Student: The target is the toxin RelE: MSDAPTDSPAPYRVEVASPARRDLQRLPSRIVHAVIEFISGPLAGNPHRLSKPLRNDLAGLHSARRGDYRVLLRIDDPNHTIVVVRIDHRAHAYRT

The starting nanobody, numbered sequentially, is: EVQLVESGGGLVQPGGSLRLSCVGSGRISRFFLTGWYRQAPGQEPEFLARIFWDGSTKYADSVKGRFTISRDLAKSTVYLQMDYLKPEDTAVYYCNAFDLSEFVGAWGQGTQVTVSS

Modelled complex:
């Protein structure tokens, strides 16, 4: 366990790309609130731990799952920024 | 761009109090949410408190009753009042915010709080 007080990574800035902004507009208000809390808080605080890199035709992207939704993002380490590119709701939340 | 600056950290004895401040660029009332987290060395950031644009609040159970989030919209400032501080409250404290009009979020640089005799 590292005890170095200055080695903790600083939280990342968050940007939301246009496709993900449109995704937010299509989601129920409750889900929008949960997604924003997640991307601006925990995910920005440790994006490499809370996401998994994708492979093949999605290489360069990461996926982070929280509850009923999945966030696709790019992690831009040189600029210390995450860019959310898509937000998908895992399985339709109330099909009825 | 969202820019946030924390202040008010420092060394305090157990049982003492501190008031942290988070000053935002632009109007705080336009942020969808602002909140406080803390991170001790080697640990994940821990959520403490959040205040939404409509003034409603949310607290982590670990600090409920001891910490109070508030804001002064005229000064674009969010506060965290911390009472009955314990050594386990020692951490770097961060504020964060998300601006729904610009679709950007950021955290401040952090302020150290040390609770020790």
């Amino acid at each position: 366990m590292s005890d170095a007080p200055t080695d903790s990574p600083a939280p990342y800035r968050v940007e939301v790309a246009s496709p993900a902004r449109r995704d937010l507009q299509r989601l129920p208000s409750r889900i929008v609130h949960a997604v924003i809390e997640f991307i601006s808080g925990p995910l920005a605080g440790n994006p490499h731990r809370l996401s998994k890199p994708l492979r093949n035709d999605l290489a360069g992207l990461h996926s982070a799952r929280r509850g009923d939704y999945r966030v696709l993002l790019r992690i831009d380490d040189p600029n210390h920024t995450i860019v959310v590119v898509r937000i998908d709701h895992r399985a339709h939340a109330y099909r009825t | 761009e969202v820019q946030l600056v924390e202040s008010g950290g420092g060394l305090v004895q157990p049982g003492g109090s501190l008031r942290l401040s988070c000053v935002g660029s632009g109007r705080i009332s336009r942020f969808f949410l602002t909140g406080w987290y803390r991170q001790a060395p080697g640990q994940e950031p821990e959520f403490l408190a959040r205040i939404f644009w409509d003034g409603s609040t949310k607290y982590a159970d670990s600090v409920k009753g001891r910490f109070t989030i508030s804001r002064d919209l005229a000064k674009s400032t969010v506060y965290l009042q911390m009472d009955y501080l314990k050594p386990e409250d020692t951490a770097v404290y961060y504020c964060n915010a998300f601006d729904l009009s610009e679709f950007v979020g950021a955290w401040g640089q952090g302020t150290q709080v040390t609770v020790s005799s």

Tutor: All structures and binding outcomes here are computed predictions, not measurements.

Student: The first candidate changes the binder's arginine 50 to leucine and asparagine 96 to glycine. What happens?

Tutor: Arg50, in CDR2, forms a salt bridge with the target's Glu37, and Asn96, in CDR3, hydrogen-bonds to the target's backbone at Ser40. The modelled interaction gets far weaker than for the starting design, our reference, and no reliable pose emerges. Neither new side chain can make those polar contacts, which probably matters.

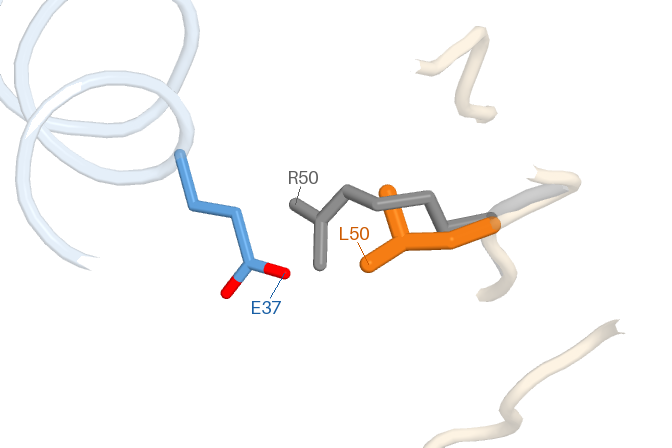
Arginine 50 to leucine, overlaid on the reference pose near Glu37, with the old side chain gray, the new one orange and target residues blue. In every panel, a dashed line is a polar contact in that particular model; the text goes by what most predictions agree on, which may be fewer bonds.

Student: What about asparagine 96 to glutamine, phenylalanine 98 to lysine and valine 104 to methionine?

Tutor: In CDR3, Asn96 bonds to the target's Ser40, Phe98 rests against its Val16, Ile36 and Ser40, and Val104 grazes Val14 and Glu15. These changes are expected to hurt badly, leaving the pose uncertain. Lysine may bury a charge in a largely nonpolar patch.

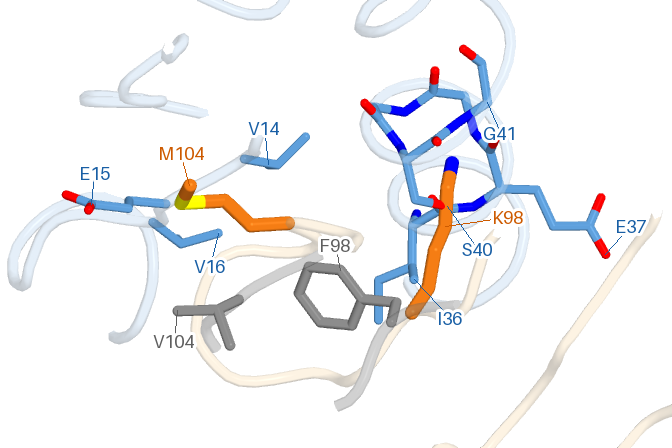
Phenylalanine 98 to lysine and valine 104 to methionine, overlaid near target Val14, Val16 and Ile36.

Student: And phenylalanine 32 to tyrosine, phenylalanine 103 to glycine and glycine 105 to alanine?

Tutor: Phe32, in CDR1, touches the target's His33 and Ile36. In CDR3, Phe103 covers target Val16, Arg21 and Leu24, and residues 103 and 105 make backbone hydrogen bonds with Val16 and Val14. The modelled interaction gets much weaker. Those bonds survive and Tyr32 adds one to His33, but the packing at 103 disappears, as does the bond from binder Trp107 to Ser40. Alanine's methyl, now against Val14 and Ser40, may be crowding the site.

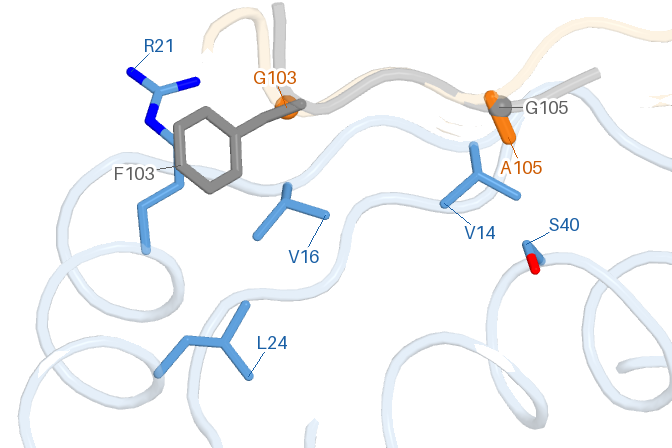
Phenylalanine 103 to glycine and glycine 105 to alanine, with target Val14, Val16 and Ser40.

Student: How do leucine 33 to aspartate and phenylalanine 98 to tyrosine fare?

Tutor: Leu33, in CDR1, lies against the target's Ile36 and Glu37, and Phe98 shares Ile36. The pair is expected to hurt greatly, and the binder has no clear placement. Aspartate could repel Glu37, while tyrosine's hydroxyl may lack room.

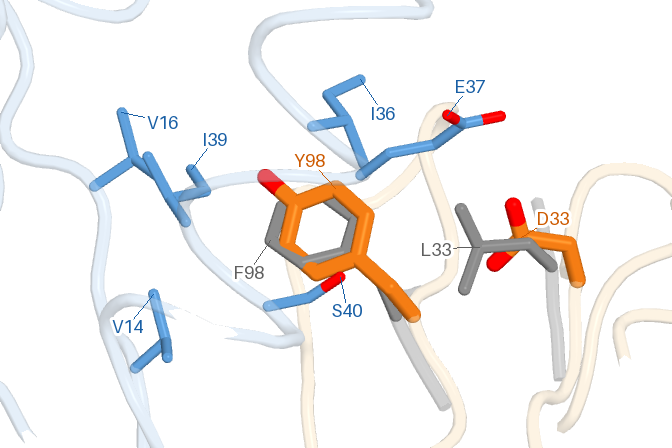
Phenylalanine 98 to tyrosine and leucine 33 to aspartate, overlaid near target Ile36 and Glu37.

Student: Suppose lysine 58 goes to alanine and phenylalanine 98 to isoleucine?

Tutor: Lys58, in CDR2, pairs with the target's Glu37, while Phe98 covers Val16, Ile36 and Ser40. The modelled interaction weakens sharply, with no dependable pose. A charge is gone, and branched isoleucine may fit poorly where a flat ring sat.

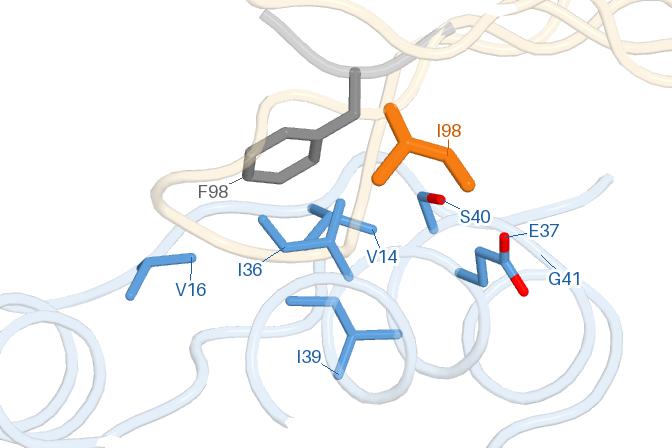
Phenylalanine 98 to isoleucine, overlaid near target Val16, Ile36 and Ser40.

Student: What of phenylalanine 32 to serine with phenylalanine 98 to arginine?

Tutor: Both rings touch the target's Ile36. Replacing them is expected to hurt severely, and the prediction settles on no pose. Polar side chains probably make poor cover for that greasy helix surface.

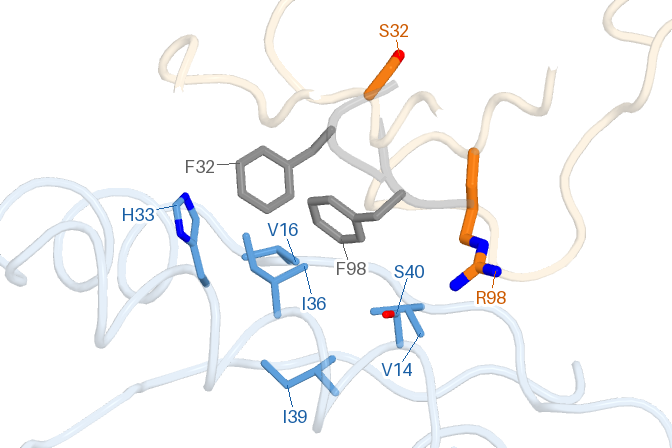
Phenylalanine 98 to arginine and phenylalanine 32 to serine, with target Val16, His33 and Ile36.

Student: Then leucine 33 to tryptophan and glutamate 102 to proline?

Tutor: Leu33 meets the target's Ile36 and Glu37, and Glu102, in CDR3, only brushes its Arg21. The modelled interaction becomes far weaker and the pose unreliable. Tryptophan may be too bulky, or proline may distort the loop.

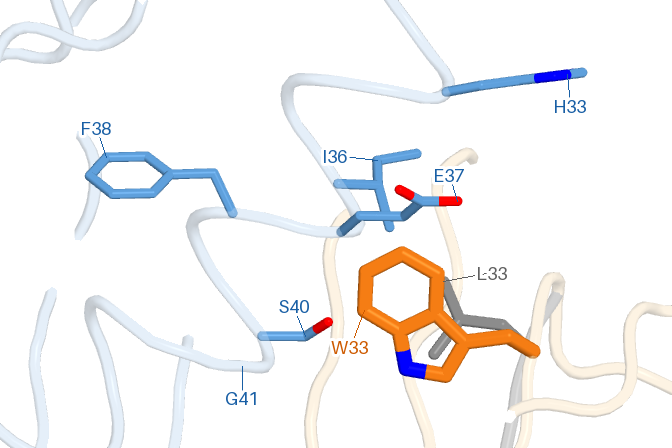
Leucine 33 to tryptophan, overlaid near target Ile36 and Glu37.

Student: How about phenylalanine 32 to tyrosine and phenylalanine 98 to alanine?

Tutor: Phe32 contacts the target's His33 and Ile36, and Phe98 its Val16, Ile36 and Ser40. This is expected to hurt a great deal, with no trustworthy pose. Alanine likely leaves a hollow where the ring was.

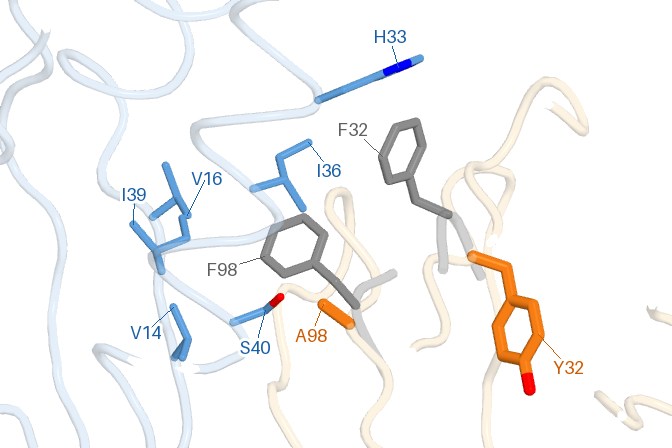
Phenylalanine 98 to alanine and phenylalanine 32 to tyrosine, with target Val16, His33 and Ile36.

Student: What comes of phenylalanine 32 to tyrosine, phenylalanine 52 to tyrosine and phenylalanine 103 to methionine?

Tutor: On the target, Phe32 touches His33 and Ile36, CDR2's Phe52 touches Glu37, and Phe103 spans Val16, Arg21 and Leu24. The modelled interaction gets stronger, so this becomes the reference. Tyr32 hydrogen-bonds to His33 and Tyr52 to Glu37. Met103 keeps the backbone bond but gives up Leu24. Binder Glu102 gains a backbone bond to Arg21, while Lys58 loses its salt bridge. The added hydrogen bonds may explain the gain, though no change is isolated.

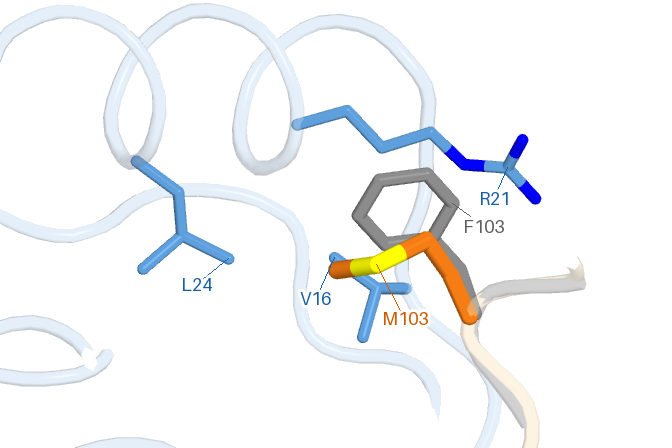
Phenylalanine 103 to methionine, with target Val16, Arg21 and Leu24.

Student: From there, arginine 50 to alanine, valine 104 to aspartate and glycine 105 to asparagine?

Tutor: Arg50 pairs with the target's Glu37, Val104 skims Val14, and Gly105 bonds to Val14's backbone. The set is expected to hurt heavily, and no convincing pose remains. The missing salt bridge or extra bulk at 105 could be responsible.

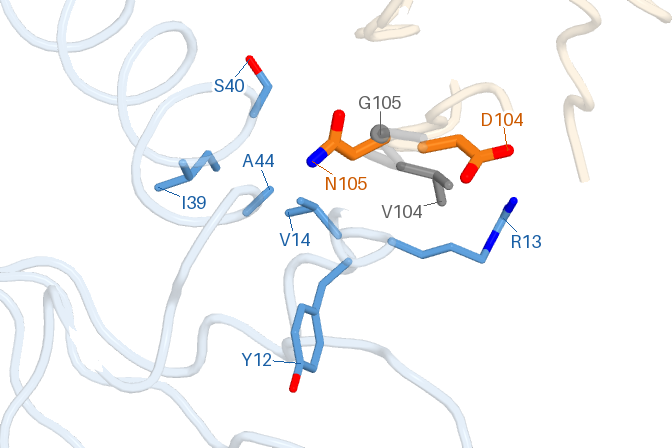
Glycine 105 to asparagine and valine 104 to aspartate, overlaid near target Arg13, Val14 and Ser40.

Student: And tyrosine 32 to leucine, methionine 103 to glycine and glycine 105 to alanine?

Tutor: Tyr32 bonds to the target's His33, Met103 contacts Val16 and Arg21, and Gly105 pairs with Val14. The modelled interaction is much weaker, without a settled pose. Crowding at 105 is again plausible, as is losing the ring at 32.

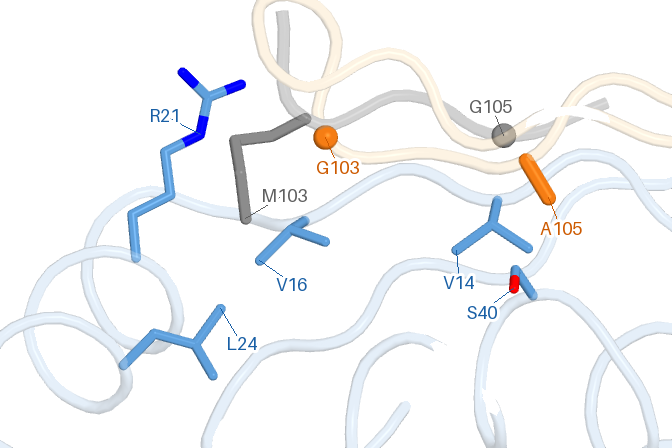
Methionine 103 to glycine and glycine 105 to alanine, overlaid near target Val14, Val16 and Ser40.

Student: What about arginine 30 to serine with methionine 103 to glycine?

Tutor: Arg30, in CDR1, has no lasting target contact, while Met103 leans on the target's Val16 and Arg21. The modelled interaction gets weaker. Gly103 retains only the backbone bond. Binder Arg27 gains a salt bridge to target Glu15, but binder Glu44 and Tyr94 stop packing against Arg49 and Pro11, perhaps reflecting a shifted fit.

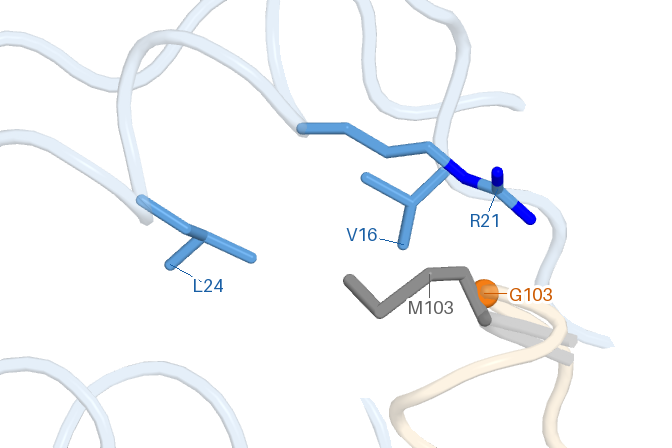
Methionine 103 to glycine, with target Val16, Arg21 and Leu24.

Student: How do arginine 50 to lysine and asparagine 96 to leucine do?

Tutor: Arg50 pairs with the target's Glu37, and Asn96 bonds to its Ser40 backbone. The changes are expected to hurt considerably. Lys50 preserves the salt bridge, but Leu96 hardly reaches Ser40. That points toward the lost hydrogen bond, although lysine may also be an imperfect substitute for arginine.

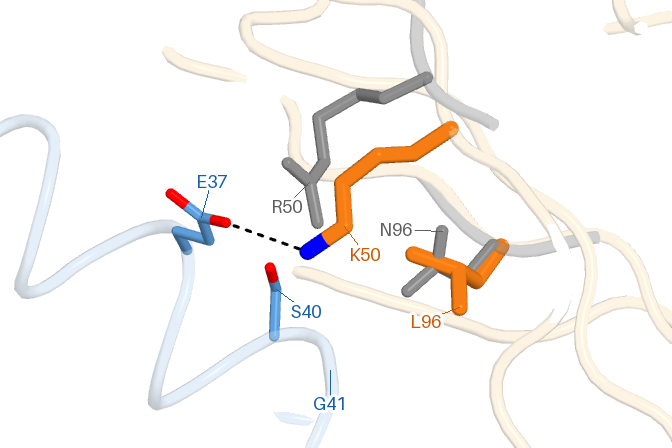
Arginine 50 to lysine and asparagine 96 to leucine, with target Glu37 and Ser40.

Student: Take tyrosine 52 to phenylalanine, phenylalanine 98 to tyrosine and glycine 105 to tyrosine. What follows?

Tutor: Tyr52 bonds to the target's Glu37, Phe98 nestles among Val16, Ile36, Ile39 and Ser40, and Gly105 pairs with Val14. The modelled interaction gets far weaker, and the placement is unresolved. The starting design accommodates Phe52, so crowding at 98 or 105 seems likelier.

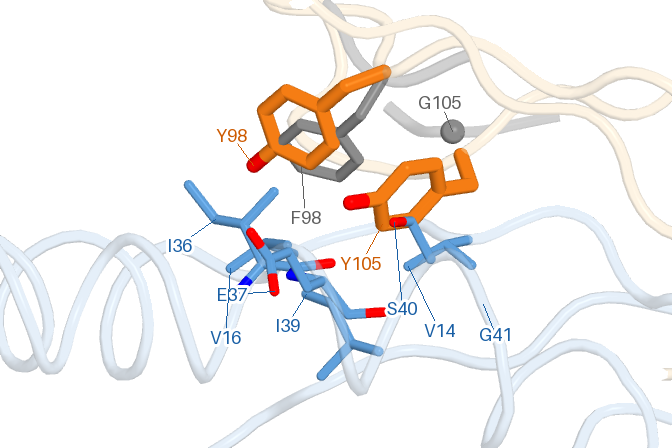
Phenylalanine 98 to tyrosine and glycine 105 to tyrosine, overlaid near target Val14, Val16 and Ser40.

Student: And arginine 50 to threonine with phenylalanine 98 to leucine?

Tutor: Arg50 holds the target's Glu37, and Phe98 reaches from Val16 to Ile36, Ile39 and Ser40. This is expected to hurt markedly. Thr50 makes no steady contact, Leu98 misses Val16, and binder Glu44 loses its bond to target Asn46. Lys58 regains Glu37, apparently without compensating. Both replacements may simply be too short.

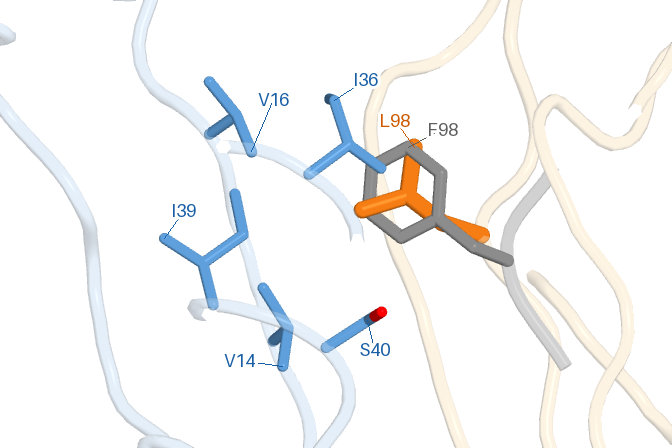
Phenylalanine 98 to leucine, with target Val16, Ile36, Ile39 and Ser40.

Student: What if tyrosine 32 goes to alanine and phenylalanine 98 to tryptophan?

Tutor: Tyr32 bonds to the target's His33 and, like Phe98, touches Ile36. The modelled interaction weakens drastically, with no credible pose. Alanine removes packing, and tryptophan may overfill the space at 98.

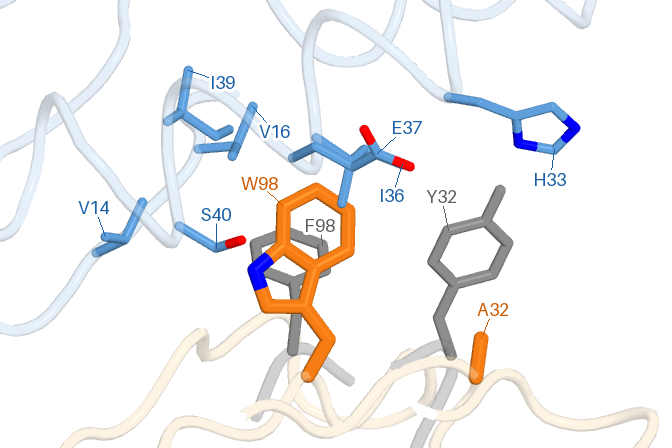
Phenylalanine 98 to tryptophan and tyrosine 32 to alanine, overlaid near target Val16, His33 and Ile36.

Student: How about phenylalanine 31 to tyrosine with methionine 103 to glycine?

Tutor: Phe31, in CDR1, makes no steady target contact, and Met103 touches the target's Val16 and Arg21. The pair is expected to help and becomes the reference. Tyr31 also stays clear of the target, and Gly103 keeps just its backbone bond to Val16. The contacts don't explain the gain. Since Gly103 also appears in weaker candidates, its effect seems to depend on the accompanying changes.

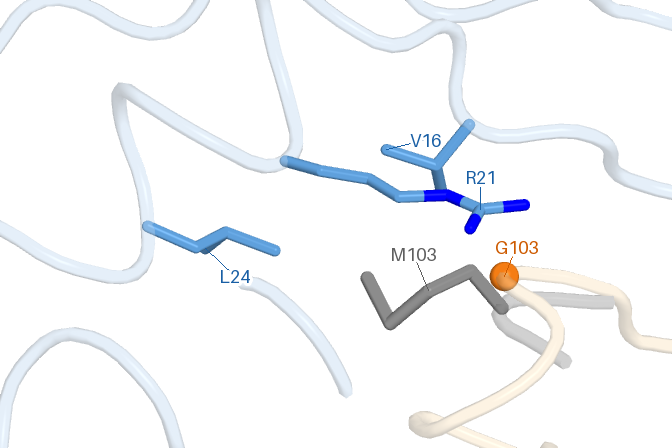
Methionine 103 to glycine, beside target Val16, Arg21 and Leu24.

Student: What of arginine 30 to serine and tryptophan 53 to serine?

Tutor: Neither Arg30 nor CDR2's Trp53 consistently touches the target. The modelled interaction is about the same, so the reference stands. The serines make no steady contact either, suggesting these side chains contribute little here.

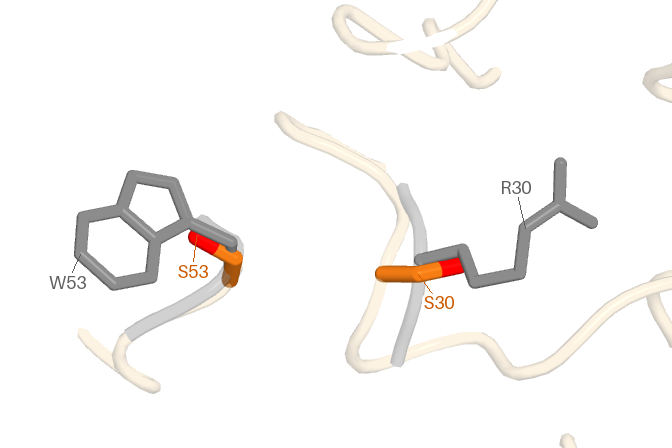
Tryptophan 53 to serine and arginine 30 to serine, with no target residue close enough to draw.

Student: And serine 29 to aspartate with tyrosine 32 to phenylalanine?

Tutor: Ser29, in CDR1, has no regular target contact, while Tyr32 bonds to the target's His33 and packs against His33 and Ile36. The modelled interaction gets stronger, and both changes are kept. Phe32 retains the packing without the hydrogen bond, which therefore looks dispensable. Asp29 makes no steady contact, so the reason for the gain is unclear.

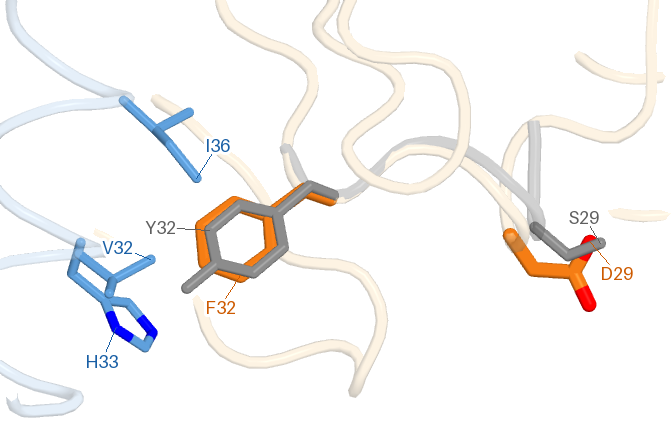
Tyrosine 32 to phenylalanine and serine 29 to aspartate, with target Val32, His33 and Ile36.

Student: Which design is best overall?

Tutor: That last candidate, whose confidently modelled interaction is far stronger than the starting design's. It differs by Asp29, Tyr31, Tyr52 and Gly103: EVQLVESGGGLVQPGGSLRLSCVGSGRIDRYFLTGWYRQAPGQEPEFLARIYWDGSTKYADSVKGRFTISRDLAKSTVYLQMDYLKPEDTAVYYCNAFDLSEGVGAWGQGTQVTVSS

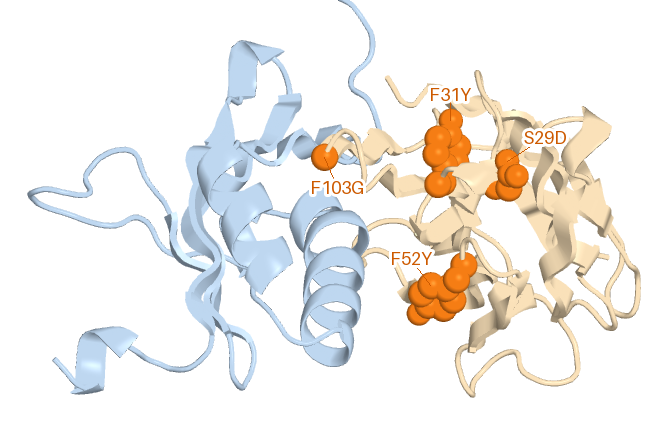
The final complex, with the target pale blue, the binder pale orange and side chains differing from the start as orange spheres.

Student: So what does this target want from a binder?

Tutor: The predictions favor nonpolar cover for the target's Ile36 from binder Phe32, Leu33 and Phe98, with Phe98 also reaching Val16 and Ile39. Every candidate replacing Phe98 is expected to hurt badly, although each carries other changes too. They favor Arg50's positive charge and Tyr52's hydroxyl at the target's Glu37, and Asn96's amide at the Ser40 backbone.

Along the target's strand, binder positions 103 and 105 pair through their backbones with Val16 and Val14. Position 103 can do without a side chain in some settings, while 105 seems to need glycine. The binder's framework contributes too, with Tyr37, Tyr94 and Trp107 packing around target Pro11 and Gly41, and Glu44 pairing with Arg49.

The predictions favor avoiding charge or a different shape at 98, acid or bulk at 33, added bulk at 105, and loss of the ring at 32 or the polar contacts at 50 and 96.